A phenylalanine on a strand of single-stranded DNA-binding protein is the landmark of this site, the one aromatic ring between a short loop and a polar stretch of helix. That protein is our target, and the binder is a nanobody. Every structure and binding outcome here is a computed prediction, and none comes from an assay.

Target: MNSVQLMGNLARDPEIRFTKTGKAVARFTVACTRTYVPAGSQEQRELTDFIPCVAWGNLAESCGNNLAKGSRVFVEGRISVRSYETAEGQKRYVTEVVADFVGQTLGSDSRQFSAQPASPQQGPASSGSGFDGLGSDSDEEIPF

Starting nanobody: EVQLVESGGGLVQAGGSLRLSCVASGIIFSSSSMAWYRQPPGNERDWVATILKSSQYTADSVKGRFTVSRDNAKNTLYLQMNSLEPEDTATYYCWDSRGEIWGQGTLVTVSS

Backbone model:
């Protein structure tokens, strides 16, 4: 079984690209924050994991239409590990979540990503369909 | 019934410009994704540009020369084509992702 569930906030606007045949690909990063108190400390600390995600097809288009920096999302998908070779001939591995489903939280929370610098305030995009029908179909190379 | 009707094609000299229009009839023209594709003579259909609600994307081969836009009040998708080259010769098709339908196409011929 290869199954991943994430909840967090987008670190930046989704990157949307299209394959040569016009299939959409969306890349976005989910900031998943947890808090803890380290041993020997009385101060609460935060640890944020930045989880790279990719979506395909109609789900990718929906991400582009509905998500922005700070959007709070739930992602269900699977881990994908791919490799590539650098110009110097070194093999590199990229681990990312291939989204099968992306959902937004209902209702707006003005503090969804309160640590962000002053930028234009954006509400979450609330229209469009969030379905994962094409999130598992990757018959073309990722254009990123 | 939903239909997409492309217009604006024709013969143009290299370096010229054309603006294609795609008028949607019916009730499907909304804030859904729409796209332009082209089929060069004897070749497969290639993606040209896609427009989402508030963003647009173009294929690398036409980036900087072609601009996709739309007017939701007129149910019309546009493709502004500048600096046309002979390799841009193709039948251009409008696509609507929500209706999953194609238009009948408009021919663009670029002569050198």
């Amino acid at each position: 079984m290869n199954s991943v569930q994430l909840m967090g906030n987008l670190a930046r606007d989704p990157e949307i690209r299209f394959t040569k045949t016009g299939k959409a690909v969306a890349r976005f990063t989910v900031a998943c924050t947890r808090t803890y108190v380290p041993a020997g400390s009385q101060e609460q600390r935060e640890l944020t994991d930045f989880i790279p995600c990719v979506a395909w097809g109609n789900l990718a288009e929906s991400c582009g239409n509905n998500l922005a920096k700070g959007s709070r999302v739930f992602v269900e998908g699977r881990i994908s590990v791919r490799s590539y070779e650098t110009a110097e001939g070194q093999k590199r591995y990229v681990t990312e979540v291939v989204a099968d489903f992306v959902g937004q939280t209902l209702g707006s929370d003005s503090r969804q990503f309160s640590a962000q610098p002053a930028s234009p305030q954006q509400g979450p995009a609330s229209s469009g369909s969030g379905f994962d029908g094409l999130g598992s179909d990757s018959d073309e190379e990722i254009p990123f | 019934e939903v239909q997409l009707v492309e217009s604006g094609g024709g013969l143009v000299q290299a370096g010229g410009s054309l603006r294609l229009s795609c008028v949607a009839s019916g009730i499907i023209f909304s804030s859904s994704s729409m796209a332009w594709y082209r089929q060069p003579p004897g070749n497969e259909r290639d993606w040209v540009a896609t427009i989402l609600k508030s963003s647009q994307y173009t294929a690398d081969s036409v980036k900087g020369r072609f601009t996709v836009s739309r007017d939701n009040a007129k149910n019309t998708l546009y493709l502004q084509m500048n600096s046309l080259e002979p390799e841009d010769t193709a039948t251009y098709y409008c696509w609507d992702s929500r209706g999953e339908i194609w238009g009948q196409g408009t021919l663009v011929t670029v002569s050198s």

Numbering runs sequentially along each chain, without an antibody scheme. The phenylalanine is the target's F18, and the binder's framework W47 and CDR2 residues T50 and Y57 gather on it. Y57 also reaches the target's I16, while W47 covers loop residue T21 and, with framework Y37, nearby G22. On the target's helix, the binder's S33 in CDR1 hydrogen-bonds to E61, and in CDR2, L52 lies against E61 and G64 while K53 meets N65. Swaps are always in the binder, each design built on the incumbent, the best so far.

With T50N and L52Y, predicted binding gets much worse. The model no longer places the binder convincingly, so there are no new contacts to read. Asparagine takes away a methyl group beside the target's F18, and tyrosine may be too bulky against E61 and G64.

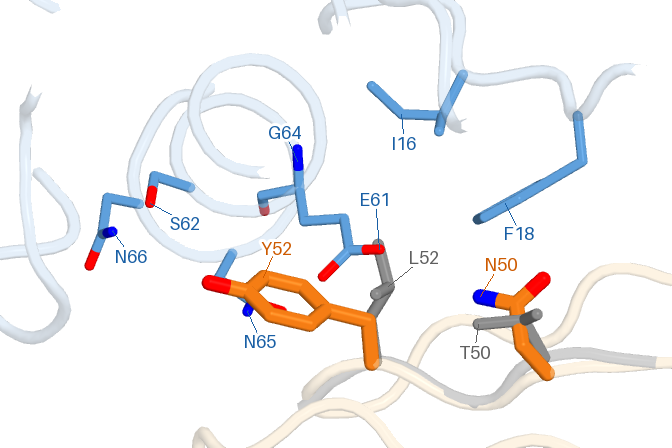
T50N and L52Y overlaid on the earlier pose near target F18, E61 and G64, with old side chains gray, new ones orange and target residues blue. Here and below, any dashes link polar atoms that lie close in one sampled model; the text goes by what most predictions agree on, which may be fewer bonds.

S33Q with Y57W yields a binder expected to grip far less firmly than the incumbent, with no dependable pose. Glutamine may overshoot the target's E61, which serine reaches already, and tryptophan's larger ring may not fit against I16 and F18.

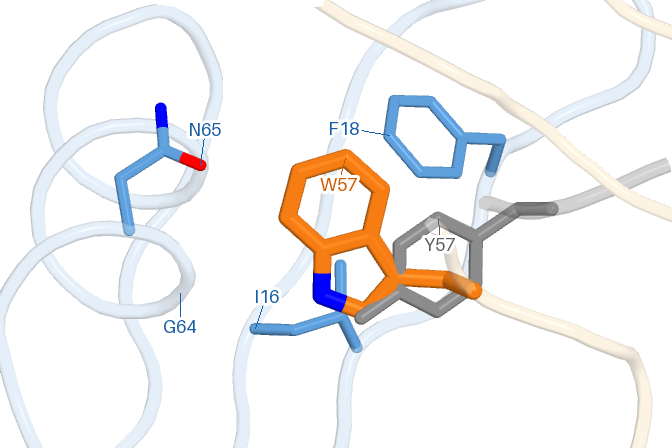
Y57W beside target I16 and F18.

The S33Y, K53Q variant is dropped, with much weaker predicted binding. Its placement is uncertain. K53 hydrogen-bonds to the target's N65 through its backbone, which glutamine could also do, so I suspect the large ring beside E61 more, though the pair cannot be separated.

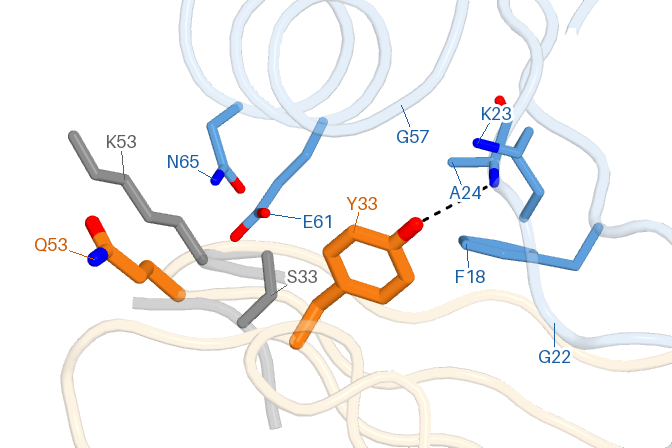
S33Y and K53Q near target E61 and N65.

When it comes to K53L and S97I, modelled binding falls sharply, and the complex is left undefined. Leucine replaces the long, charged chain lying on the target's N65. In CDR3, isoleucine puts hydrocarbon where serine grazed E61, probably poor company for a carboxylate.

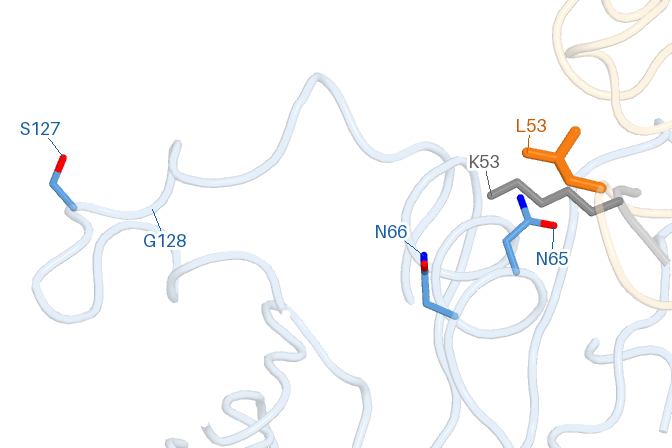
K53L beside target N65 and N66.

L52V plus K53N gives a far looser predicted grip and no reliable docking. Both side chains get shorter, which could withdraw CDR2 from the target's helix at E61, G64 and N65.

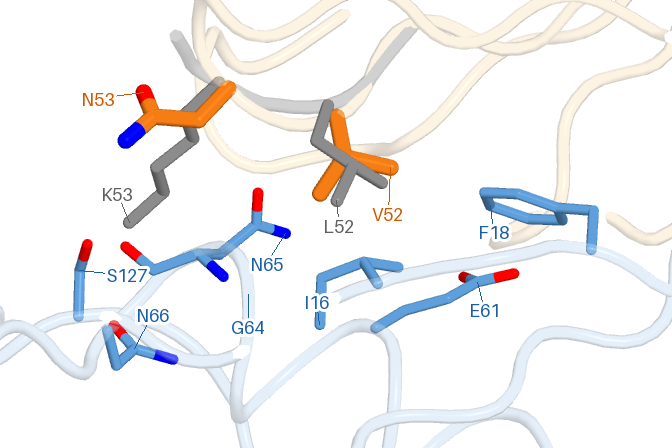
L52V and K53N on the earlier pose, by target E61, G64 and N65.

The S33Y, L52D, K53D design is set aside, computed to bind much worse. No trustworthy pose emerges. Two new carboxylates beside a helix bearing the target's E61 invite repulsion, and tyrosine again replaces the small serine that bonds to it.

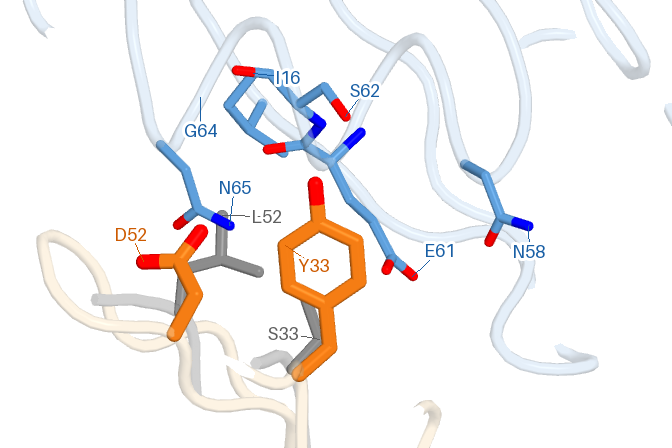
S33Y and L52D on the earlier pose, near target E61 and N65.

For S33D, L52F and Y57D, predicted binding deteriorates badly and the binder finds no settled position. Aspartate suits neither place on paper: at 33 it faces the target's acidic E61, and at 57 it offers charge to nonpolar I16 and F18. Phenylalanine adds bulk against the helix as well.

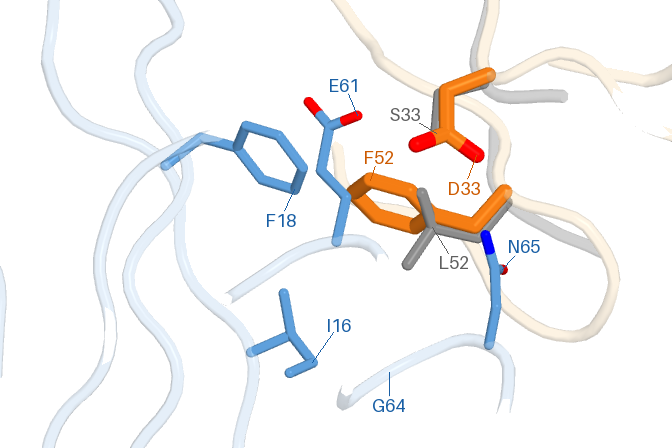
S33D and L52F on the earlier pose, around target E61 and G64.

L52N, Y57R and S97I make a binder expected to hold far less tightly, again without a credible pose. The swaps put polar groups on two packing positions, including the one over the target's I16 and F18, and a greasy group by E61, plausibly the reverse of what each patch prefers.

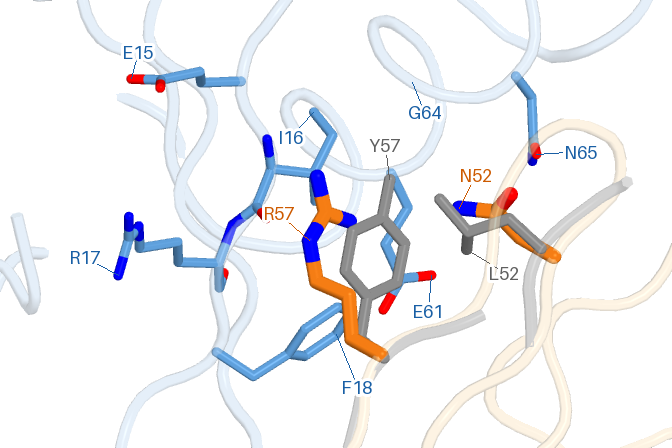
L52N and Y57R on the earlier pose, near target I16, F18 and G64.

The T50M, Y57L variant is a drop, predicted to bind much worse. Both new side chains are hydrophobic, yet the placement becomes unreliable. I infer that the target's F18 needs a particular shape around it, which a compact threonine and a flat ring supply.

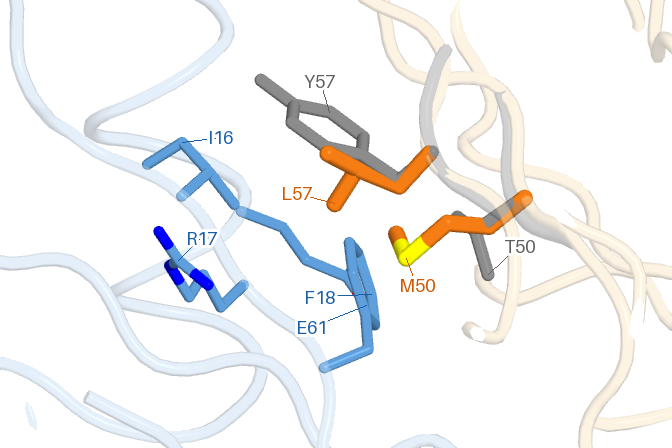
T50M and Y57L on the earlier pose, beside target I16 and F18.

With S31N and E100K, predicted binding improves, and this design becomes the incumbent. In CDR1, S31 skimmed the target's N65, whereas N31 has no lasting contact. In CDR3, E100 had none, and K100 just brushes the target's N58. Such light contacts hardly explain the gain, although reversing a charge may ease the approach to the helix carrying E61. In this incumbent, S33 hydrogen-bonds to both E61 and N65, and S97 to E61.

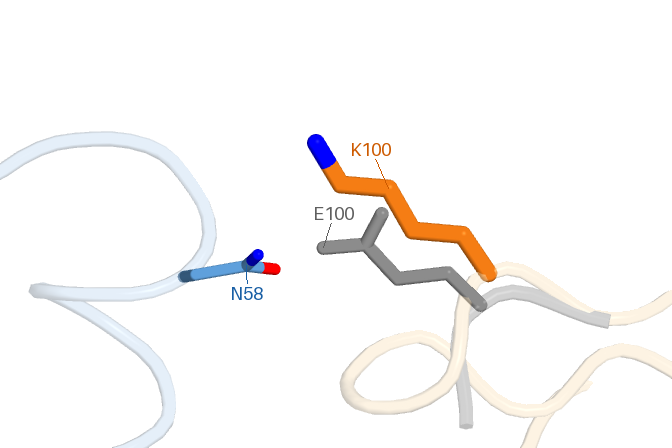
E100K near target N58, with the old binder laid onto the new pose.

S33T with T58Y yields a much weaker modelled grip than the new incumbent's, and the pose is in doubt. Threonine keeps the hydroxyl that bonds to the target's E61 and N65, while the binder's T58 in CDR2 had no regular contact to lose. The contacts leave this one unexplained.

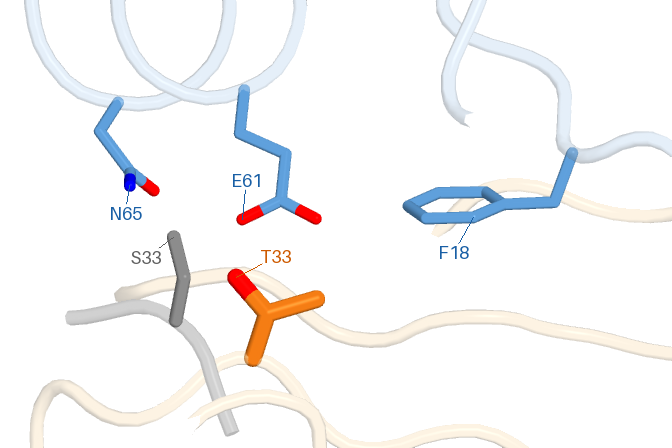
S33T among target F18, E61 and N65.

The S32L, S33Y, L52N design is discarded, with far poorer predicted binding. It has no well-defined pose. S32 in CDR1 made no sustained contact, but the other swaps disturb both S33's hydrogen bonds and L52's packing on the target's E61.

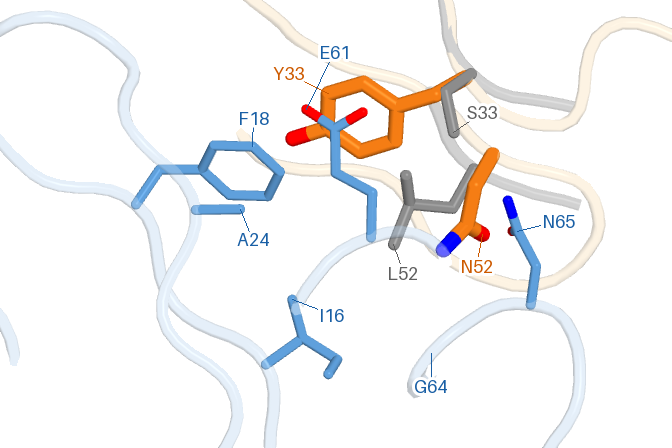
S33Y and L52N on the earlier pose, by target E61 and N65.

As for F29V and S33T, computed binding gets much worse. Here we can see the pose shift. T33 still bonds to the target's E61 but loses N65, against which L52 now rests. Position 29 has no stable target contact either way, so shrinking it may act through the shape of CDR1.

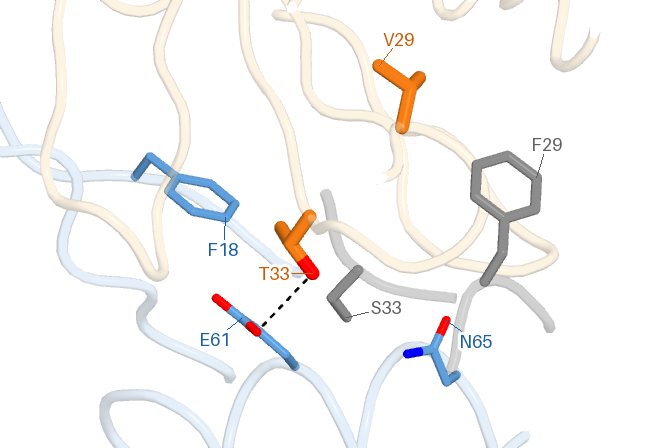
F29V and S33T, with target F18, E61 and N65.

S32T, Y57V and S97H produce a binder predicted to grip far less firmly, with no clear placement. Valine probably cannot span the target's I16 and F18 as tyrosine does, and histidine replaces a small hydroxyl that was bonded to E61.

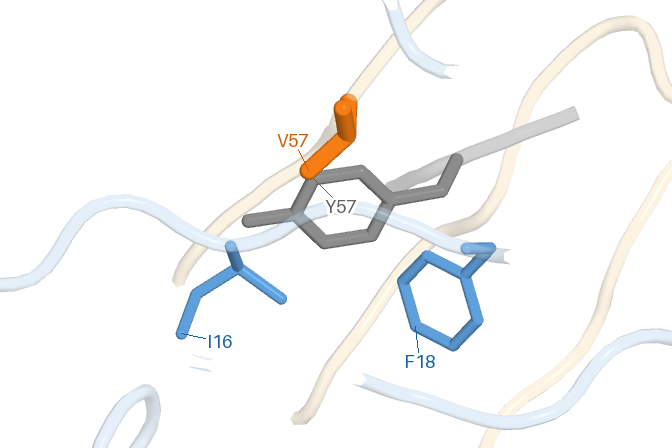
Y57V beside target I16 and F18.

The S33T, R98P, G99N variant is a keeper, predicted to bind better, and takes over as incumbent. T33 packs on the target's E61 and bonds to N65, giving up the hydrogen bond to E61. R98 only grazed the target's S62, and neither P98 nor N99 makes a persistent contact. Replacing arginine and flexible glycine with proline and asparagine could stiffen CDR3, but no swap is isolated. S33T also appears in two much weaker designs, so its companions evidently matter.

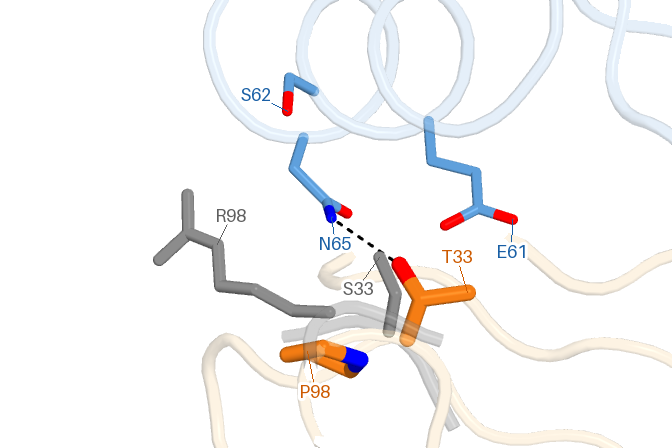
S33T and R98P near target E61, S62 and N65.

With T50Y, K53N and K100L, expected binding drops steeply and the docking turns uncertain. Tyrosine may crowd the target's F18, asparagine shortens the chain resting on N65, and leucine removes the positive charge near the target's N58.

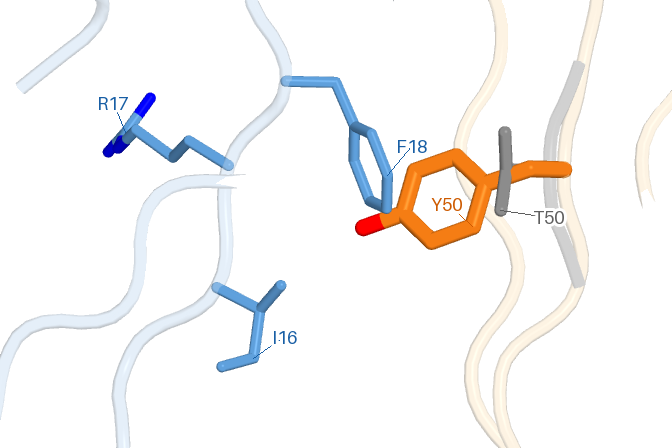
T50Y on the earlier pose, next to target I16 and F18.

T33N plus T50D yields a binder modelled to hold much less firmly, in a different pose. N33 bonds to both E61 and N65 of the target, and D50 still sits on F18. A carboxylate against that ring is probably costly to strip of water, and gaining a hydrogen bond is clearly no guarantee of a better prediction.

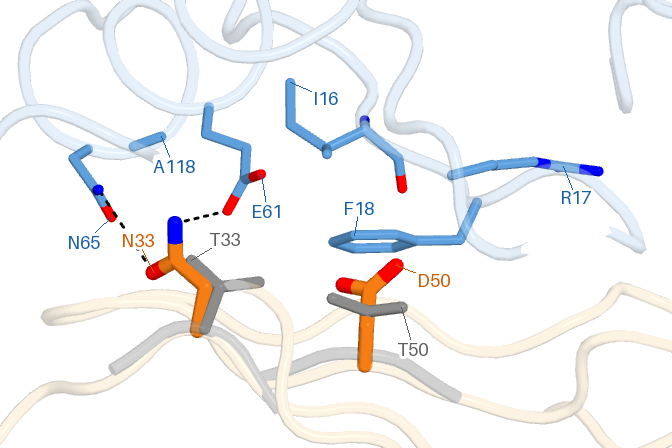
T33N and T50D near target F18, E61 and N65, with the old binder laid onto the new pose.

The best design overall carries S31N, S33T, R98P, G99N and E100K. It is predicted to bind far better than the start, though the modelled interface is only moderately certain.

Best sequence: EVQLVESGGGLVQAGGSLRLSCVASGIIFSNSTMAWYRQPPGNERDWVATILKSSQYTADSVKGRFTVSRDNAKNTLYLQMNSLEPEDTATYYCWDSPNKIWGQGTLVTVSS

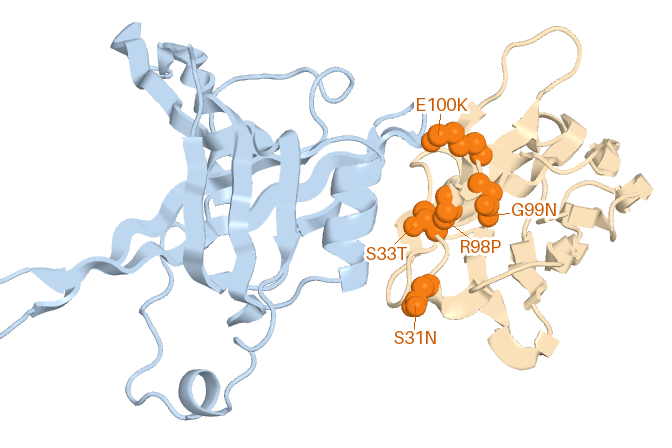
The whole final complex, target pale blue and binder pale orange, with side chains that differ from the start as orange spheres.

For this target, the predictions favor a closely fitted cover for F18: the binder's W47, which also lies on T21 and G22, a compact T50, and an aromatic Y57 reaching I16. A medium-sized hydrophobic L52 ends up against the target's I16 and G64, and K53 holds N65 by packing and a backbone hydrogen bond. The polar helix seems to prefer small hydroxyls, with the binder's T33 resting on E61 and bonding to N65, and S97 bonding to the target's N58 and E61.

The predictions argue against bulk at 33 or 50, acids facing E61 or F18, and replacing S97 with something larger. Every design that alters 50, 52, 53 or 57 is computed to be much worse, although swaps always come in groups, so individual blame remains an inference. Both predicted gains leave CDR2 intact and combine a modest CDR1 swap with CDR3 changes at the rim of the interface.